The starting design is a nanobody modelled against the UPF0235 protein KDB31_10990 from Acidimicrobiales.

Target: MSEAVWAQQTDRGWVLRIRVQPSAGRSKVVGEHGGALKVRVAAPANEGKANAELVRFLAKTLGVSRGSVELVSGERSRDKAVAVQCDADAIQGLASDLRGR

Starting nanobody: QVQLVESGGGLVQAGGSLRLSCAASGSTFSSYNMGWYRQAPGKERELVAAIIKIGDITYYADSVKGRFTISRDNAKNTVYLQMNSLKPEDTAVYYCAARPSSTSEYYWGQGTQVTVSS

Co-folded model of the target and the binder:
Amino acid sequence: MSEAVWAQQTDRGWVLRIRVQPSAGRSKVVGEHGGALKVRVAAPANEGKANAELVRFLAKTLGVSRGSVELVSGERSRDKAVAVQCDADAIQGLASDLRGR
Amino acid sequence: QVQLVESGGGLVQAGGSLRLSCAASGSTFSSYNMGWYRQAPGKERELVAAIIKIGDITYYADSVKGRFTISRDNAKNTVYLQMNSLKPEDTAVYYCAARPSSTSEYYWGQGTQVTVSS
């Protein structure tokens, strides 16, 4: 069946393709776009704060500790790769929620 | 602080293989995110492959997926990039990179030249 195109399973965890959208409001998963998970991040001008908020938000969304989430690439880009140690059920649950909206 | 020294670059014909090594010295190797970047003349440096401290999760750029393999040997404080089925487009200086977290600046090696002839 269809798998989340934004999440690649590896031997040891997941790599997520993330497109970050600046927001004045709260951080939120907005949808899927162009092979990426589109995430609205409360977007301060400081790139370090935006990256830290993304990591915190993804950990909360997937139900894992912050230590289970690491930014792989895209530190200064809206297109980011993020590594996560989580169960496939967490990924599949998020994907199902997005498609059932 | 970490010091990184790459080796294994050289000239190879298209379709050939090379194995790059990056020896790390200094503090705790296994608690670093490690990666290989490359830069061709006139182009920006790009991430080729990474091996992440959490679970040794690996990542590959689409252009190298299936041809390149990153691995690490914590006993030798060394990260490797096995490059198979090399193409002229892979010609670049390859840099080893390390950082303790995604919010830290990278430590960089000096780079090693890889040249793939057609």

Residues are numbered sequentially along each chain, not by an antibody scheme. Every structure and every effect on binding described here comes from computation rather than measurement.

The nanobody sits mainly on the target's strands. In CDR2, Ile52, Ile54, Ile57 and Tyr59 cover a surface that includes target Val15, Val69, Val72, Ala81, Ala83 and Val84. Binder Asn33 and Lys53 engage target Glu70, while binder Asp56 pairs with target Arg12. From CDR3, Arg99 forms a salt bridge with target Glu75, and Ser102 rests against target Leu71. This design is the first parent, meaning the best design so far, from which each candidate is made and against which it is judged.

## Candidate 1: positions 54 and 59

Histidine in place of Ile54, with tryptophan in place of Tyr59, is predicted to weaken binding. Ile54 fits against target Ser68, Val69, Glu70, Ala83 and Val84, whereas histidine only grazes Gly67 and Gln85. Tryptophan keeps target Val72 and Ala81 but trades Val15 for Ser73, and binder Ile57 loses target Arg12 and Gly13. The new rings may fit this surface poorly, though their effects cannot be separated.

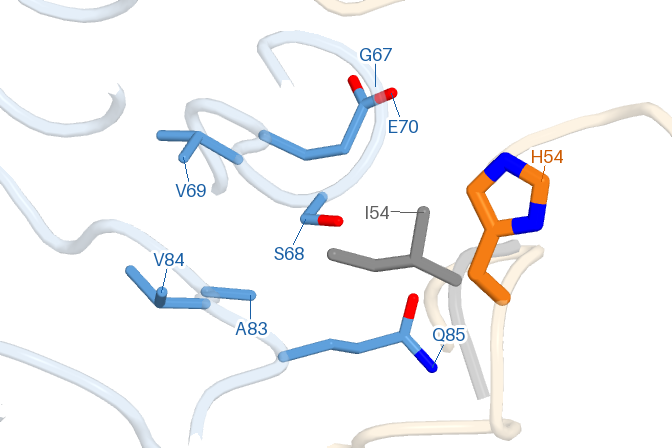
Histidine in place of Ile54 near target Val69, Glu70 and Ala83, with the old side chain gray, the new one orange and target residues blue. Only one of the repeated predictions is pictured each time, with dashes for its possible hydrogen bonds; the description keeps to bonds found in a majority of the models.

## Candidate 2: positions 54 and 56

Arginine in place of Ile54 and leucine in place of Asp56 give a large predicted loss. The complex can no longer be modelled reliably, so the new contacts are unknown. Plausibly, a charged side chain suits the partly nonpolar site of Ile54 badly, and leucine cannot reproduce the salt bridge to target Arg12.

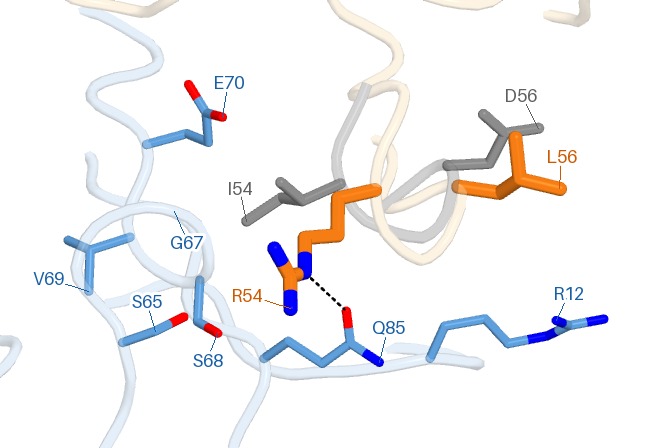
Arginine in place of Ile54 and leucine in place of Asp56, with target Arg12, Ser68 and Glu70.

## Candidate 3: positions 59 and 105

Glutamine in place of Tyr59, together with aspartate in place of Glu105, is expected to reduce affinity sharply. No dependable binding mode emerges. Glu105, in CDR3, has no lasting contact in the parent, so suspicion falls on losing the ring that covers target Val15, Val72 and Ala81.

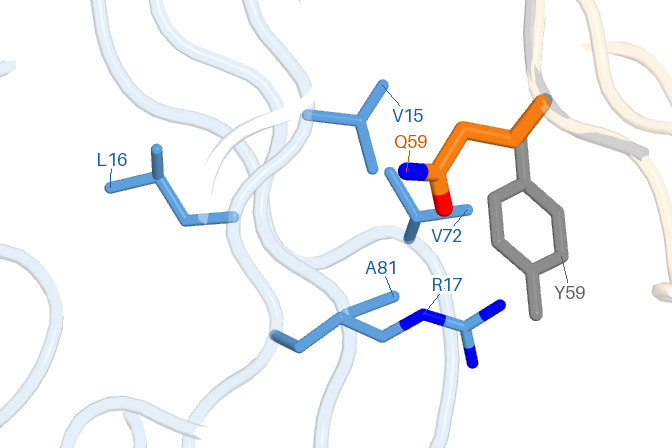
Glutamine in place of Tyr59, overlaid on the parent's pose beside target Val15, Val72 and Ala81.

## Candidate 4: position 101

With asparagine in place of Ser101, predicted binding is essentially unchanged. Both small polar side chains only brush target Glu70, suggesting that this CDR3 position contributes little. The parent stays.

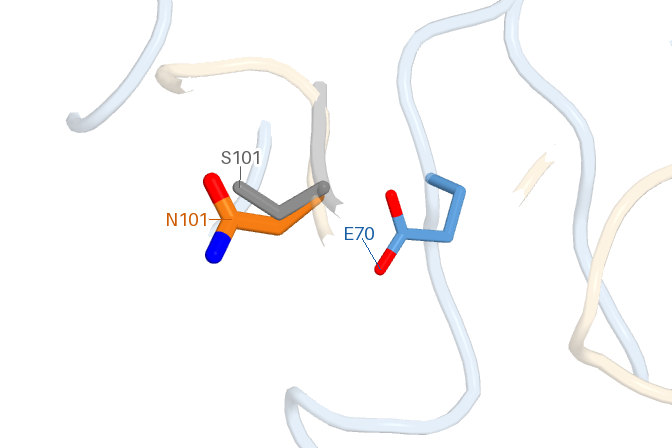
Asparagine in place of Ser101 beside target Glu70.

## Candidate 5: positions 57 and 106

Aspartate in place of Ile57 and histidine in place of Tyr106 are predicted to impair binding severely. The nanobody's placement becomes uncertain. In the parent, Ile57 lies against target Arg12, Gly13 and Ala83, while Tyr106 only skims Val72 and Glu75. Placing a charge where isoleucine packs is the likelier problem, even with an arginine nearby.

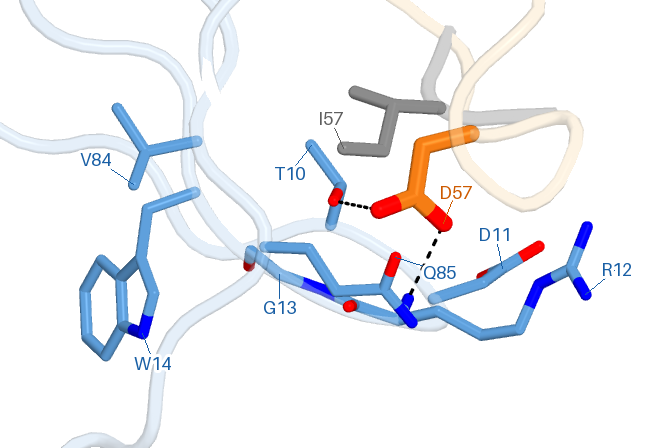
Aspartate in place of Ile57 among target Arg12, Gly13, Val84 and Gln85.

## Candidate 6: positions 54 and 56

A large predicted loss follows from asparagine in place of Ile54 and serine in place of Asp56. The model settles on no trustworthy arrangement. As in candidate 2, both a hydrophobic side chain and the charge partner of target Arg12 are removed, and either could matter.

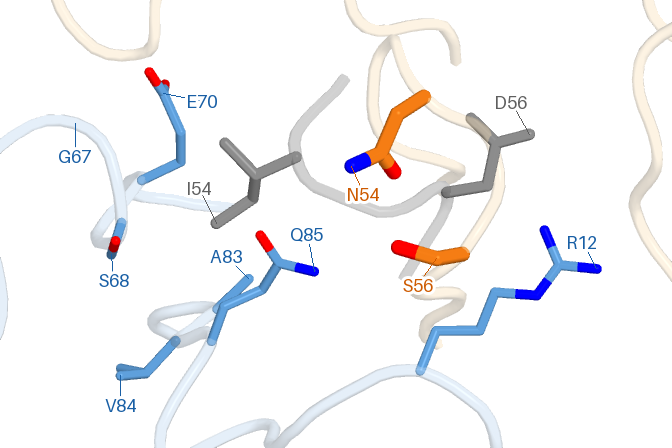
Asparagine in place of Ile54 and serine in place of Asp56, overlaid on the parent's pose near target Arg12, Glu70 and Ala83.

## Candidate 7: position 52

Methionine in place of Ile52 is predicted to improve binding. Isoleucine contacts target Glu70, Val72 and Ala83, while methionine keeps only Val72. Binder Ile54 also loses target Ser68, and binder Arg99 packs less against Glu75. These contacts do not explain the gain, although a flexible, unbranched side chain may settle more easily on the strand. This candidate becomes the parent.

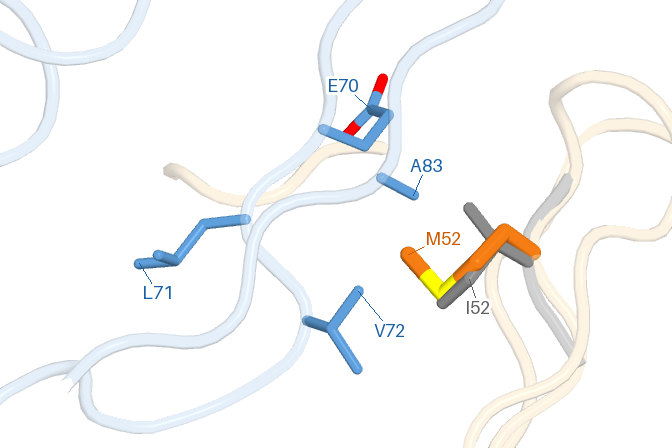
Methionine in place of Ile52 beside target Glu70, Val72 and Ala83.

## Candidate 8: positions 54 and 100

Valine in place of Ile54, combined with arginine in place of Pro100, is expected to reduce affinity. Valine, one carbon shorter, keeps target Glu70 and Gln85 and gains Ser68, but gives up Val69, Ala83 and Val84. Pro100 has no persistent contact, and arginine only just reaches target Glu70. Thinner nonpolar packing could be responsible, as could a looser CDR3 without its proline.

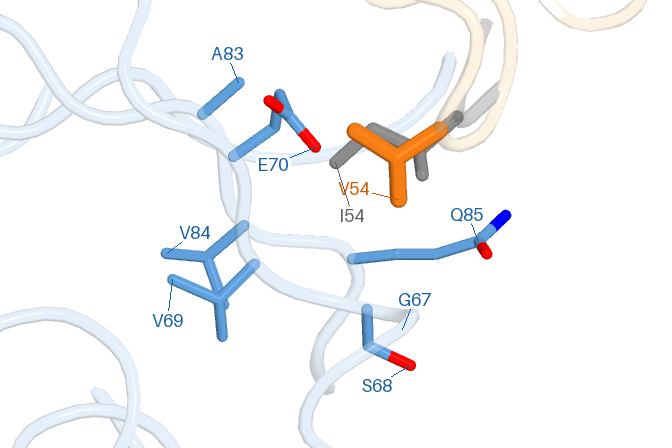
Valine in place of Ile54 near target Ser68, Val69, Ala83 and Val84.

## Candidate 9: positions 54 and 57

Proline in place of Ile54 and leucine in place of Ile57 are predicted to weaken binding greatly. No reliable complex is obtained. Both isoleucines contact target Ala83 in the parent, and both replacements remain nonpolar, so shape probably matters: proline restricts the backbone, and leucine branches at a different carbon.

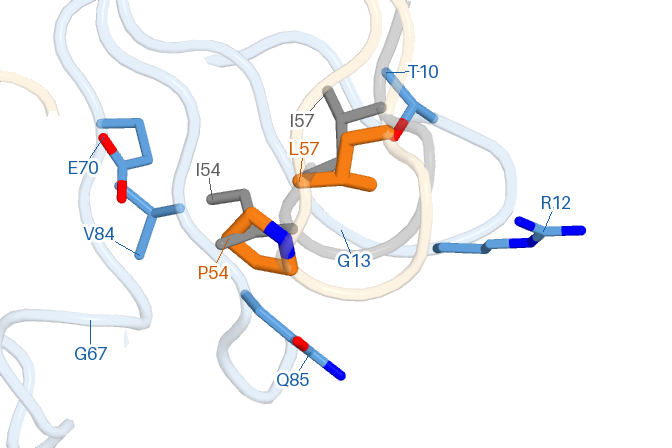
Proline in place of Ile54 and leucine in place of Ile57, with target Arg12, Gly13, Glu70 and Val84.

## Candidate 10: position 101

Asparagine in place of Ser101, now alongside Met52, leaves expected affinity about level. Its contact with target Glu70 remains marginal. Binder Ile54 regains target Ser68 and binder Ser102 adds a hydrogen bond to the target's Leu71 backbone, showing that extra contacts need not bring a predicted gain. The parent is kept.

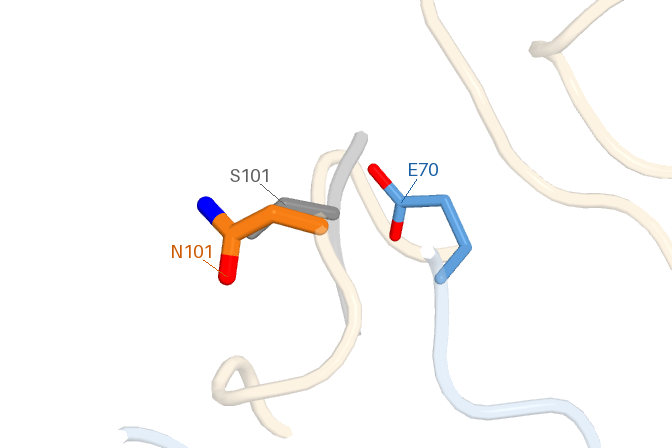
Asparagine in place of Ser101 next to target Glu70.

## Candidate 11: positions 54 and 101

Valine in place of Ile54 with tyrosine in place of Ser101 gives a predicted loss. Valine again lets go of target Val69, Ala83 and Val84, and tyrosine, despite its size, hardly meets Glu70. Binder Ile57 picks up target Val84 and binder Tyr59 picks up Val15, apparently without compensating. The echo of candidate 8 suggests a cost for valine in this parent, though it is not tested alone.

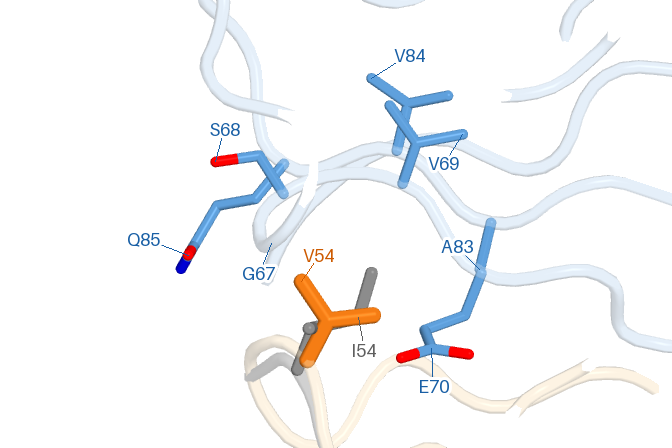
Valine in place of Ile54 with target Val69, Glu70, Ala83 and Val84.

## Candidate 12: positions 33 and 55

Serine in place of Asn33 and alanine in place of Gly55 are expected to enhance affinity. Serine preserves the CDR1 hydrogen bond to target Glu70, and alanine, like glycine, lightly touches Arg12 and Gln85. Binder Met52 gains target Glu70, but binder Lys53 loses its salt bridge there and Ile54 loses target Val84 and Gln85. The contacts offer no clear explanation; alanine might steady CDR2. Both replacements pass into the new parent.

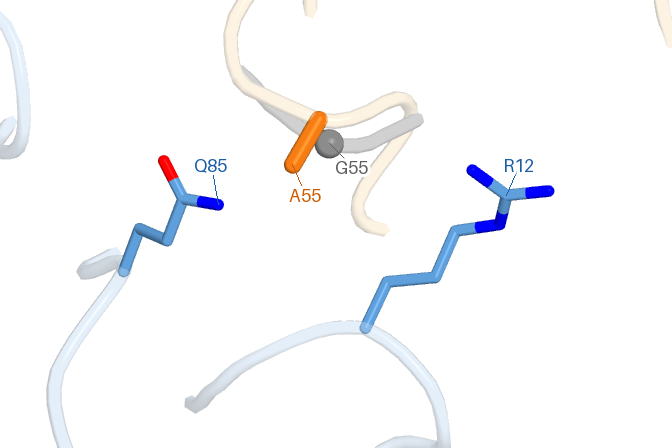
Alanine in place of Gly55 near target Arg12 and Gln85.

## Candidate 13: positions 54 and 102

Valine in place of Ile54, paired with tyrosine in place of Ser102, is predicted to strengthen binding. Serine contacts only target Leu71. Tyrosine spreads over Glu70 and Leu71, reaches Asn51 and Val55 on a target helix, and hydrogen-bonds to Glu70 through its backbone. Valine keeps target Ser68 and Glu70 but drops Val69 and Ala83, the latter now met by binder Met52. Given valine's earlier showing, the broad aromatic contact is the likelier source of the gain. Both replacements are carried forward.

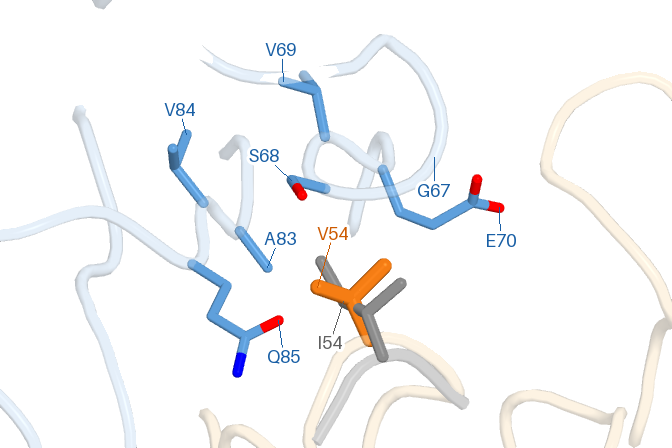
Valine in place of Ile54 alongside target Ser68, Val69, Glu70 and Ala83.

## Candidate 14: positions 56 and 102

Threonine in place of Asp56 and lysine in place of Tyr102 bring a large predicted loss. Threonine hydrogen-bonds to target Arg12, which aspartate only grazes in this parent. Lysine, however, holds no stable contact, leaving the tyrosine's site empty. New hydrogen bonds elsewhere, to target Glu70 and Glu75, seem a poor substitute for the ring.

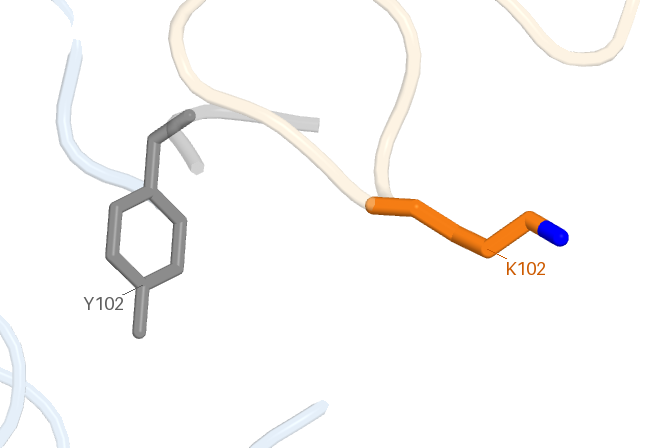
Lysine in place of Tyr102, with the parent overlaid on the new pose and no target residue near enough to draw.

## Candidate 15: positions 57 and 59

Tyrosine in place of Ile57 and valine in place of Tyr59 are expected to reduce affinity markedly. The model cannot place the nanobody with confidence. In the parent, Ile57 nestles among target Arg12, Gly13, Ala83, Val84 and Gln85, where a ring may be too bulky. Valine may in turn be too short to cover target Val72 as Tyr59 does.

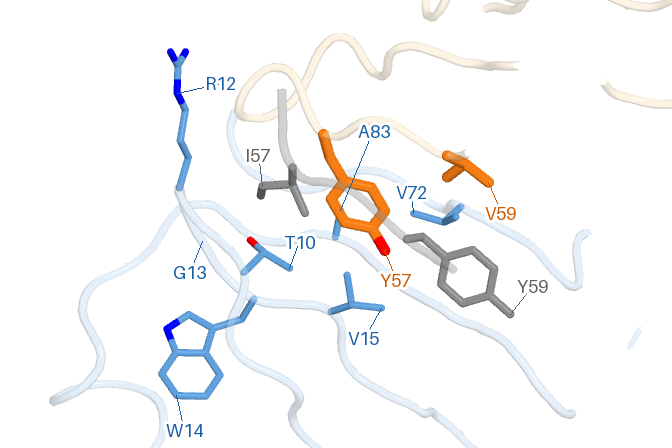
Tyrosine in place of Ile57 and valine in place of Tyr59, with target Arg12, Gly13, Val72 and Ala83.

## Candidate 16: position 102

Alanine in place of Tyr102 is predicted to impair binding. The contacts with target Asn51, Val55, Glu70 and Leu71 vanish, leaving a faint touch on Glu75. Binder Ser33, Lys53 and Arg99 gain interactions with target Glu70 without making up the difference. As a single replacement, this directly supports the value of the tyrosine side chain.

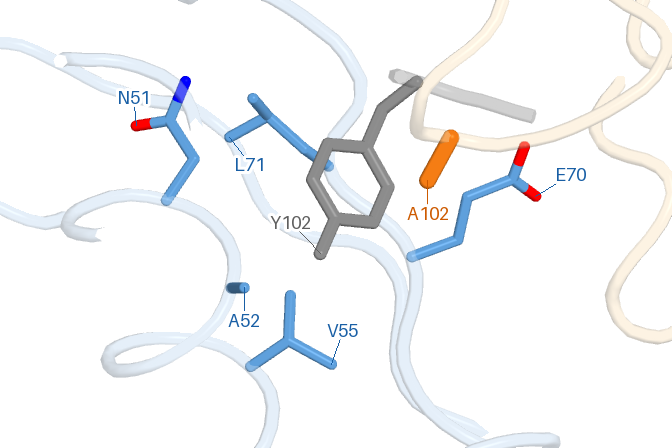
Alanine in place of Tyr102 near target Asn51, Val55, Glu70 and Leu71.

## Candidate 17: positions 55 and 102

Glycine in place of both Ala55 and Tyr102 results in a predicted loss. Position 55 slips from packing against target Gln85 to merely brushing it and Arg12, and position 102 loses its hold on the target. Hydrogen bonds to target Glu70 again appear elsewhere. The missing ring probably matters, and added loop flexibility may contribute.

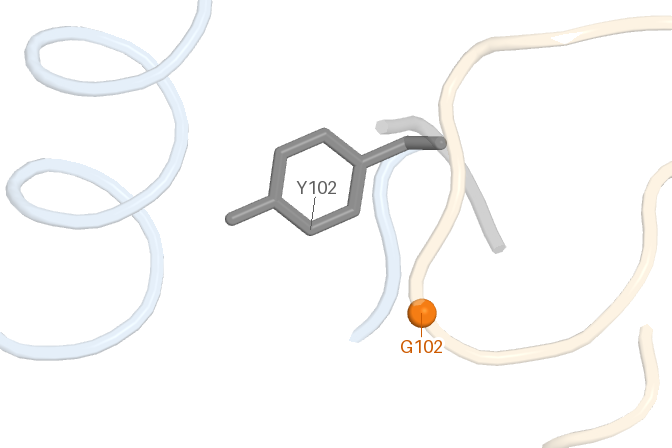
Glycine in place of Tyr102, with the parent overlaid on the new pose and no target residue within drawing range.

## What this target wants

Candidate 13 is the best design overall. It carries Ser33, Met52, Val54, Ala55 and Tyr102, has a confidently modelled interface, and is predicted to bind much more strongly than the starting nanobody.

Final nanobody: QVQLVESGGGLVQAGGSLRLSCAASGSTFSSYSMGWYRQAPGKERELVAAIMKVADITYYADSVKGRFTISRDNAKNTVYLQMNSLKPEDTAVYYCAARPSYTSEYYWGQGTQVTVSS

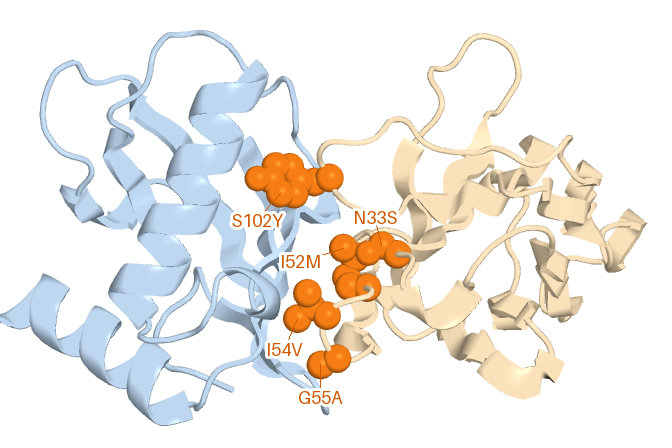
The final complex, with the target pale blue, the nanobody pale orange and the side chains that differ from the start as orange spheres.

The predictions favor a closely fitted, largely nonpolar CDR2. That means methionine at 52 over target Glu70, Val72 and Ala83, isoleucine at 57 between target Arg12 and Gln85, and tyrosine at 59 on target Val72. Position 54 appears to suit a branched aliphatic side chain, with no evidence that valine itself outperforms isoleucine. Serine at 33 and alanine at 55 are supported as a pair.

In CDR3, the predictions favor tyrosine at 102, spanning the target's strand at Leu71 and its helix at Asn51 and Val55. Binder Arg99 supplies a salt bridge to target Glu75 and a hydrogen bond to the Leu71 backbone, and framework Lys65 hydrogen-bonds to target Gln8, though neither is varied. Position 101 offers little with the residues tried.

The predictions argue against polar, charged or proline residues at 54 and against departing from Ile57 or Tyr59, with the caveat that these replacements all come in pairs. They also disfavor small side chains or lysine at 102, where extra hydrogen bonds elsewhere do not compensate for the lost aromatic packing.